# Side-chain chemistry in a minibinder for PstB 2

How should a small protein cover a surface where oily and charged groups sit side by side? That was the problem posed by our target, the phosphate import ATP-binding protein PstB 2. Its site mixed aromatic rings, prolines and methionines with arginines, a lysine and acidic residues. Burying nonpolar groups generally pays, but taking water away from a charge is costly unless a polar partner replaces it.

The target sequence was: MSSEQLQADQVPTKAGIAYKVRNMAFFYGTKKALDNISVDLPAKSVTAIIGPSGCGKSTFIKALNRIAEAETKVRIDGQIELFGQNIYDPKVNITRLRRRVGMVFQRPNPFPMTIYDNITYGPRVFGFKGNYDEIVETSLRRAALWNEVKDKVKTSALGLSGGQQQRLCIARSLAVNPDVLLMDEPCSALDPIATLRIEELIETLRDQFTIIIVTHNMQQAGRVSQNTLFFNTDESRIGQLVENGPTKEIFFSPKDKRTEDYISGRFG

The starting binder, a helical design of 72 residues, was: MKELVEQLNIKAKTPEEAIEKLLEKAEEGYELYKKEMASGKLSKKEKEEFEKEFWEFMAEVFLNKWKAIANL

In silico complex, binder last:
Amino acid sequence: MSSEQLQADQVPTKAGIAYKVRNMAFFYGTKKALDNISVDLPAKSVTAIIGPSGCGKSTFIKALNRIAEAETKVRIDGQIELFGQNIYDPKVNITRLRRRVGMVFQRPNPFPMTIYDNITYGPRVFGFKGNYDEIVETSLRRAALWNEVKDKVKTSALGLSGGQQQRLCIARSLAVNPDVLLMDEPCSALDPIATLRIEELIETLRDQFTIIIVTHNMQQAGRVSQNTLFFNTDESRIGQLVENGPTKEIFFSPKDKRTEDYISGRFG
Amino acid sequence: MKELVEQLNIKAKTPEEAIEKLLEKAEEGYELYKKEMASGKLSKKEKEEFEKEFWEFMAEVFLNKWKAIANL
């Protein structure tokens, strides 16, 4: 065995891939929504998904934790692997998949329970035997919320501001130490100050977690992400992945005219 | 908990009404959970199973609330 072979095995670029998507098509019933998508999504970084309304961005992100199945009958062709495991294998327990792949929705969705019980929901479902007080403090610190709520964790989460509720939803997802955090327009219901705090939070989390964010805010995408996917529709209004790559290249040197037009129109 | 999960298929005129009704069901489930865990009628193993059922119920509340939010 040569030393070059050993060095290549010790520094593999693919060790940093969270999702491997191959020839994926997505159907709502018989209607095709996404066609023939192949892409690798890097681990422990932020990937932004951009494109016009109705181009399939939300459909794509919903496919990554199988939440679209809760809404309607769906069919997936091709393959989606999370760290080498097919997430659509019939033996997959969807609740356990959603422990590994958290989701932050456009509108804050705290449970009508205490801040404490909101955060401990995941640990309790999965039978974590650790110190729940420590999990709550750690999760709230990771979401930049601990100092604001440490004296009231046993009070209702519904009393928090919208920005605080969104950070609580992030803390709740982090409490089970997920592999991936999906964010679907996480700031669109928030004021500018709360938006800035979420963006800063994403920047502090990206070294520890894989984050995939759908956003129409190009400044946000440019500020928080390292990798960008541009989606658009074809003539049949079926969603396509037009191009992907490093965020700076997508924003400043796009290869496809449609990408260039979209970015120019959103900044112009 | 099964009966409460079945009741999560809320029929409502608006997404806001659907969310309100889902929150009412979540609160009902939370009160039932607290009452049963405090009752002294459950073995340790039964408490663990009931707690898991409750938190899975809350996961279903989350999904249904998300559906309602997506329609706003």

Every structure and effect here was predicted, and no binding measurements were involved. Each variant was compared with the template, meaning the best design up to that point. The first template was the starting binder, which could not be placed on the target with confidence.

## Phenylalanine 62 to glutamate

Computed binding went up sharply when we changed phenylalanine 62 to glutamate in the binder's third helix. The binder now had a defined pose, with Glu62 against the target's Phe111 and Tyr121. With the target's Arg172 nearby, an acid plausibly suited this spot better than an uncharged ring. This variant became the template.

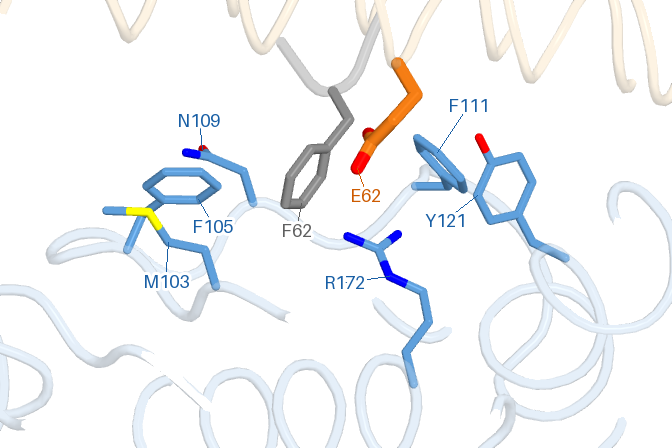
Phenylalanine 62 (gray) to glutamate (orange), with target residues Met103, Phe105, Asn109, Phe111, Tyr121 and Arg172 in blue. The close-ups each come from a single predicted structure, whose polar contacts are dashed; the text counts only contacts that most of the models share.

## Phenylalanine 54 to leucine

On the same helix, phenylalanine 54 to leucine was predicted to be very damaging. The ring had rested on the target's Met113, and with leucine no reliable pose emerged. Methionine pairs well with aromatic faces, which a smaller, branched side chain may have failed to imitate. Phe54 stayed.

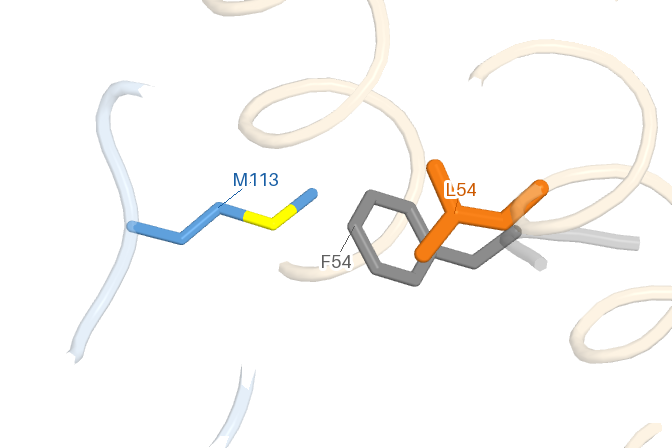
Phenylalanine 54 to leucine, beside the target's Met113.

## Glutamate 27 to aspartate

In the second helix, glutamate 27 to aspartate sent computed binding far down. Both acids touched the target's Pro112, so the contacts did not explain the loss. Since the charge was unchanged, glutamate's extra reach may have mattered, and the template kept it.

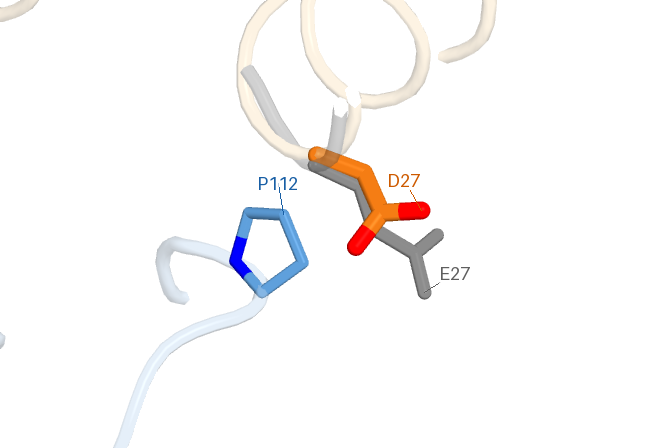
Glutamate 27 to aspartate, beside the target's Pro112.

## Tyrosine 30 to glutamine

Further along that helix, tyrosine 30 to glutamine was predicted to diminish binding greatly. Tyr30 had lain against the target's Met113 and Asp117, hydrogen bonding to Asp117 and the backbone of Thr114. The variant could not be docked convincingly and was dropped. Glutamine can also form hydrogen bonds, so the missing ingredient was probably the ring.

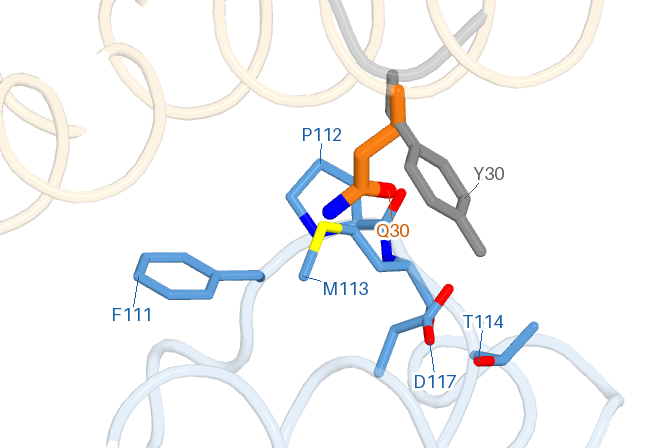
Tyrosine 30 to glutamine, overlaid on the template's pose, with target residues Met113, Thr114 and Asp117.

## Tryptophan 55 to lysine

The prediction for tryptophan 55 to lysine, in the third helix, was severely harmful. The indole had spanned the target's Met113, Asp117, Tyr121 and Arg124, and lysine left the binder's placement uncertain. A narrow chain presumably could not cover that patch, and its charge might have been unwelcome near Arg124. Trp55 remained.

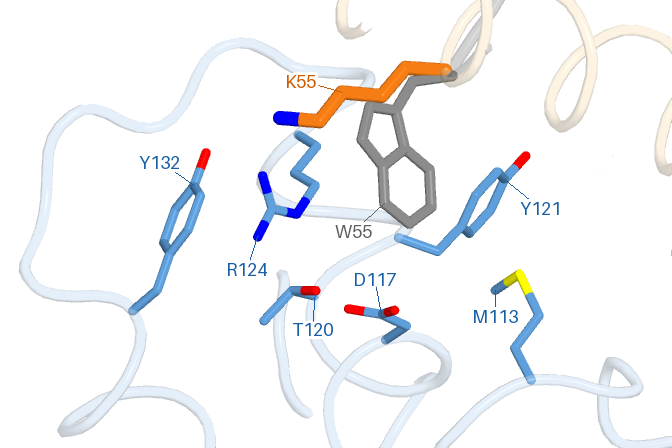
Tryptophan 55 to lysine, overlaid on the template's pose, with target residues Met113, Asp117, Tyr121 and Arg124.

## Isoleucine 69 to serine

Near the end of the third helix, isoleucine 69 to serine was predicted to boost binding. Serine touched the target's Phe105, as isoleucine had, and the new contacts appeared elsewhere. The binder's Lys65 met the target's Phe111, its Ala70 backbone hydrogen bonded to the target's Lys62, and its Leu72 reached the target's Arg107.

A smaller side chain may have let this whole stretch settle more snugly. The variant, carrying Glu62 and Ser69, became the template.

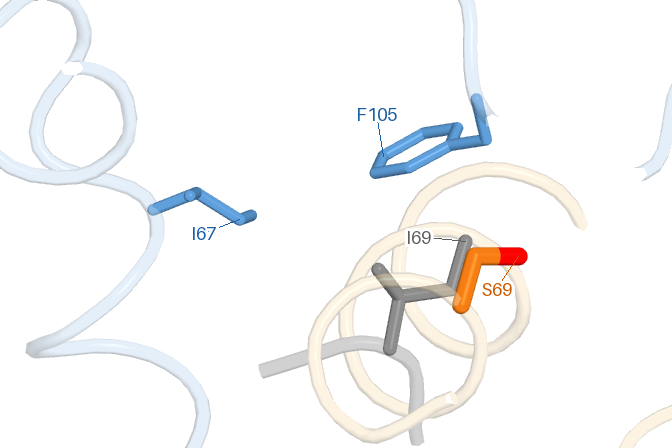
Isoleucine 69 to serine, with the target's Ile67 and Phe105.

## Alanine 70 to phenylalanine

Next door in the binder, alanine 70 to phenylalanine drove computed binding steeply down. Alanine had offered a backbone hydrogen bond to the target's Lys62. Phenylalanine instead met the target's Thr95, Arg98, Arg99 and Phe126, with the binder in a different pose. The ring probably did not fit the earlier arrangement, and the template kept alanine.

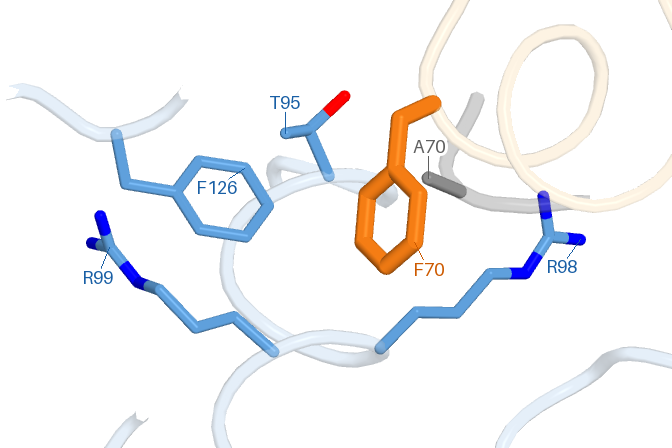
Alanine 70 to phenylalanine, with the template overlaid on the variant's pose near target residues Thr95, Arg98, Arg99 and Phe126.

## Glutamate 27 to tryptophan

Changing glutamate 27 to tryptophan was predicted to be highly damaging. Glutamate had leaned on the target's Pro112, and although aromatic rings often stack well on proline, this variant found no trustworthy pose. Together with the aspartate result, that suggested a position sensitive to length and shape. Glu27 was retained.

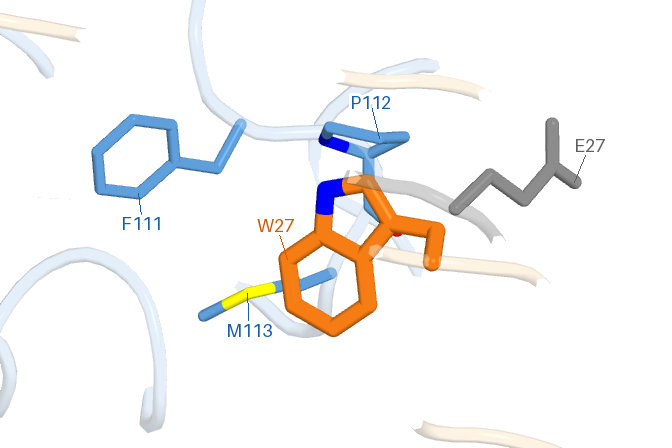
Glutamate 27 to tryptophan, overlaid on the template's pose, with target residues Phe111, Pro112 and Met113.

## Isoleucine 19 to valine

Early in the second helix, isoleucine 19 to valine was predicted to be tolerated, with little change in binding. Either residue contacted the target's Asn109, so isoleucine's extra carbon seemed dispensable. With nothing gained, the template stayed as it was.

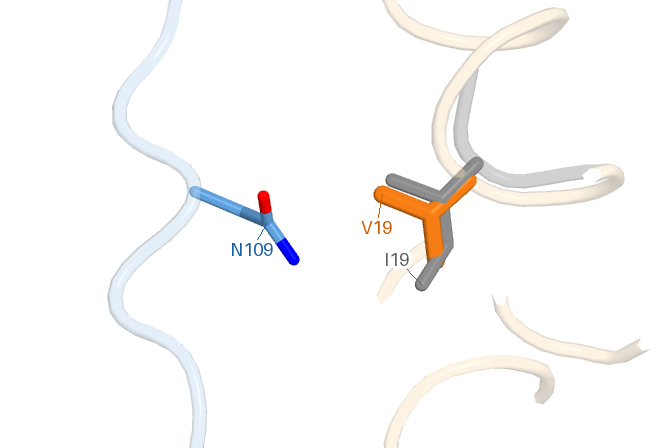
Isoleucine 19 to valine, beside the target's Asn109.

## Lysine 67 to glutamate

Computed binding held about level for lysine 67 to glutamate, a charge reversal in the third helix. Both side chains lay against the target's Ala70. That contact probably relied on their carbon segments, whatever the charge at the tip. The mutation was not carried forward.

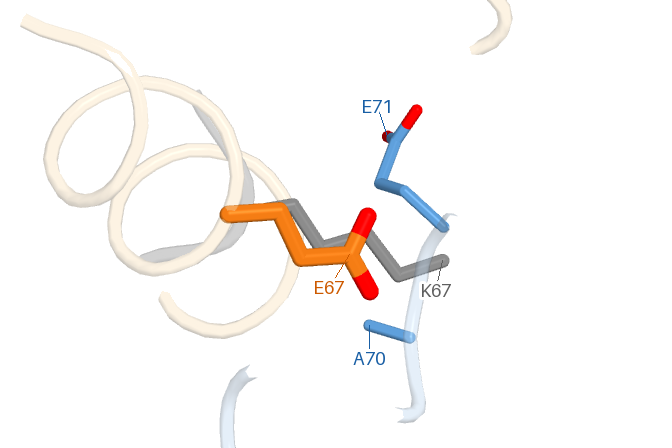
Lysine 67 to glutamate, with the target's Ala70 and Glu71.

## Alanine 59 to phenylalanine

Midway along the third helix, alanine 59 to phenylalanine was predicted to be harmless but no real help. The ring kept alanine's contact with the target's Val125 and also reached Thr95, while the binder's Leu72 parted from the target's Arg107. The gain and loss may have cancelled, and Ala59 stayed.

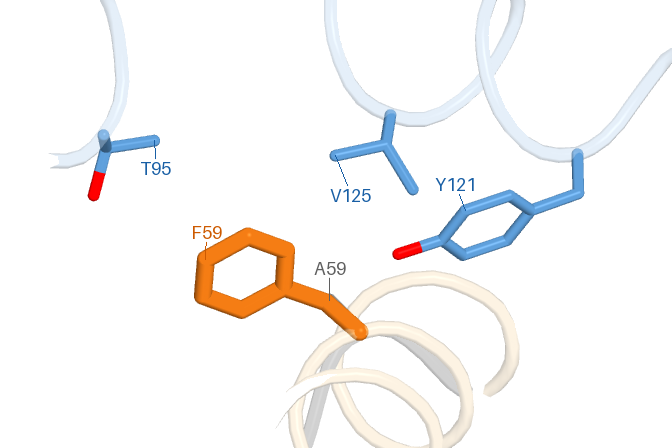
Alanine 59 to phenylalanine, with the target's Thr95, Tyr121 and Val125.

## Alanine 70 to asparagine

A large fall in computed binding followed the mutation of the binder's alanine 70 to asparagine. The backbone hydrogen bond to the target's Lys62 survived, and asparagine added contacts with the target's Lys62, Ile67, Glu71 and Phe105. Those contacts alone did not explain the fall. As with phenylalanine here, extra bulk may have crowded the helix end, so alanine remained.

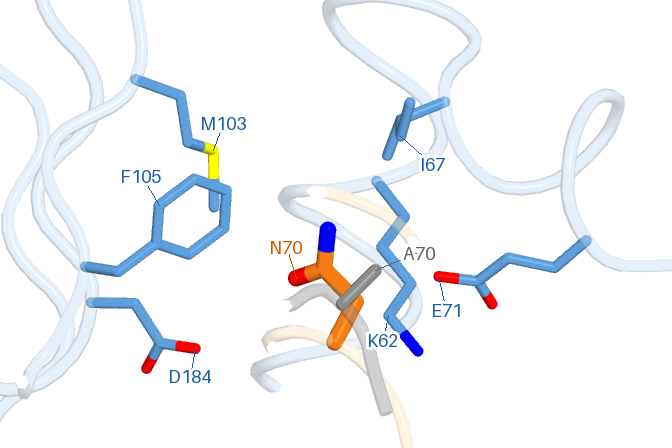
Alanine 70 to asparagine, with target residues Lys62, Ile67, Glu71 and Phe105.

## Leucine 23 to tyrosine

In the second helix, leucine 23 to tyrosine was predicted to diminish binding substantially. Leucine had sat against the target's Pro112, whereas tyrosine extended along the target's loop from Asn109 to Pro112 and hydrogen bonded to the Asn109 backbone. The binder's Glu16 also gained a salt bridge to the target's Arg107.

However, the binder's Lys65 and Leu72 lost touch with the target's Phe111 and Arg107, respectively. Accommodating the ring on one helix may have unseated the other. The template kept leucine.

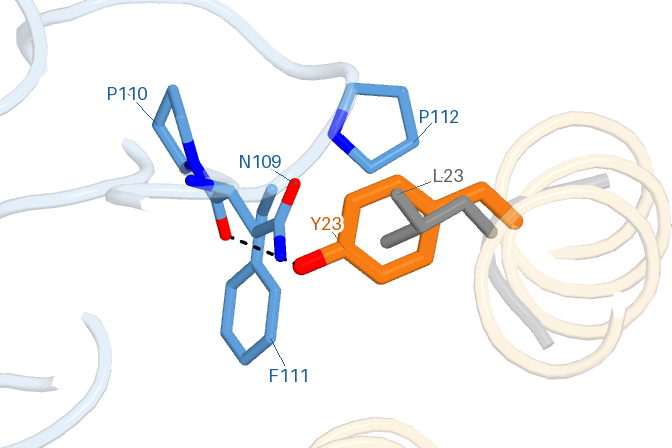
Leucine 23 to tyrosine, with the target's Asn109, Pro110, Phe111 and Pro112.

## Tyrosine 30 to arginine

Tyrosine 30 to arginine was predicted to be very harmful. In this template, tyrosine contacted the target's Met113 and Asp117 and hydrogen bonded to the latter. Arginine could in principle have paired with that acid, yet the variant had no dependable pose and was set aside. Like glutamine, it probably lacked the rigid ring needed to support the polar contact.

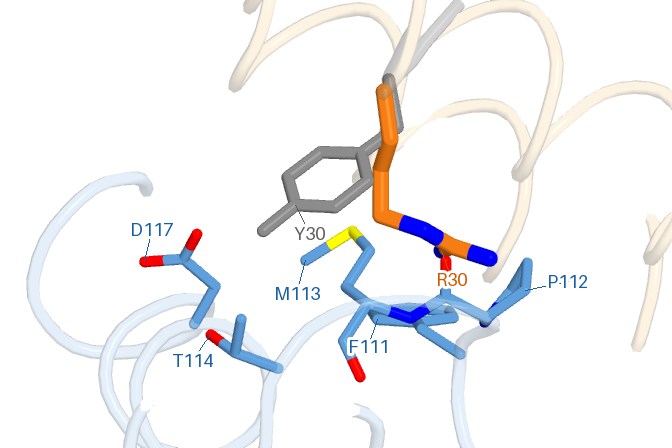
Tyrosine 30 to arginine, overlaid on the template's pose, with target residues Met113, Thr114 and Asp117.

## Leucine 23 to lysine

With leucine 23 to lysine, computed binding went a long way down. Leucine had covered the target's Pro112, while lysine left the complex poorly defined. Proline offers a charge no partner, and taken with the tyrosine result, this suggested a need for a moderately sized nonpolar group. Leu23 stayed.

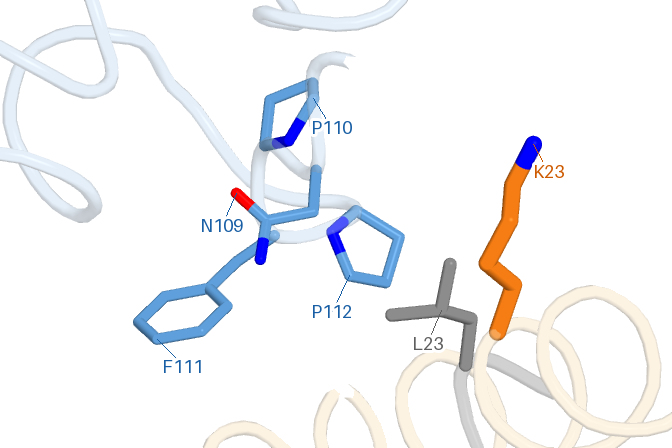
Leucine 23 to lysine, with the target's Asn109, Pro110, Phe111 and Pro112.

## Tryptophan 55 to lysine alongside Ser69

Made on the template containing Ser69, tryptophan 55 to lysine was again predicted to be severely damaging. Tryptophan had covered the target's Met113, Asp117, Tyr121 and Arg124. Now the binder sat differently, and lysine touched nothing on the target consistently. Both templates thus appeared to depend on the broad indole, which was kept.

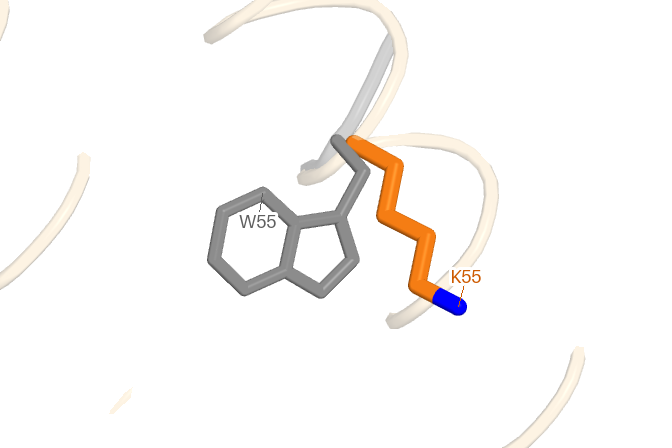
Tryptophan 55 to lysine, with the template overlaid on the variant's pose.

## Asparagine 71 to leucine

At the tip of the third helix, asparagine 71 to leucine left computed binding essentially unchanged. Asparagine had only grazed the target's Glu71, and leucine made fuller contact. Meanwhile, the target's Arg107 lost the binder's Leu72 but gained a salt bridge with the binder's Glu16. These exchanges seemed to balance, and the mutation was not adopted.

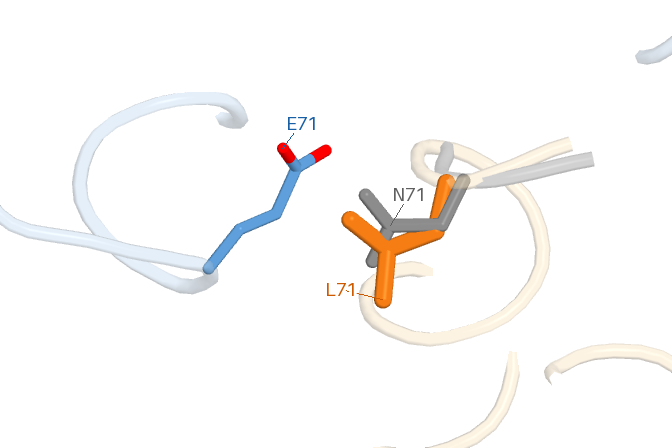
Asparagine 71 to leucine, beside the target's Glu71.

## The design and its interface

The best design combined phenylalanine 62 to glutamate with isoleucine 69 to serine. Its computed binding stood far above that of the start, and its interface was modelled with confidence.

Its sequence was: MKELVEQLNIKAKTPEEAIEKLLEKAEEGYELYKKEMASGKLSKKEKEEFEKEFWEFMAEVELNKWKASANL

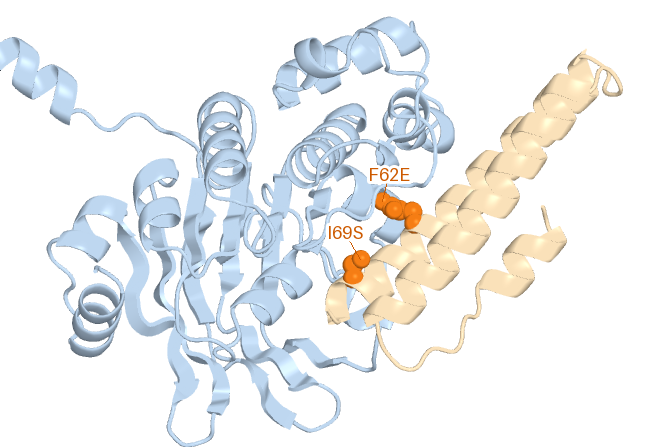
The whole complex, with the target pale blue, the binder pale orange, and the binder's Glu62 and Ser69 side chains as orange spheres.

So what did this target want? The predictions favored aromatic side chains around its Met113: the binder's Tyr30, which also hydrogen bonded to the target's Asp117, together with Phe54 and Trp55. Against the target's Pro112, they favored a compact hydrophobic leucine at binder position 23 and the length and shape of glutamate at 27.

They also favored an acid at binder position 62, which in the final complex lay against the target's Phe111 and Tyr121 and formed a salt bridge with Arg172. The binder's Glu51 paired with the target's Arg124, and its Trp66 covered the target's Ile67, Arg98, Met103 and Phe105, although neither binder position was varied. Small residues did best at the end of the third helix, with serine at 69 and alanine at 70, while binder positions 19, 59, 67 and 71 each tolerated the one substitution tried.

The predictions argued against removing the rings at binder positions 30, 54 and 55, enlarging 70, resizing 27, or putting a positive charge or a bulky ring at 23. They also cautioned against judging a mutation by its own added contacts, because the fit of the whole binder appeared to matter more.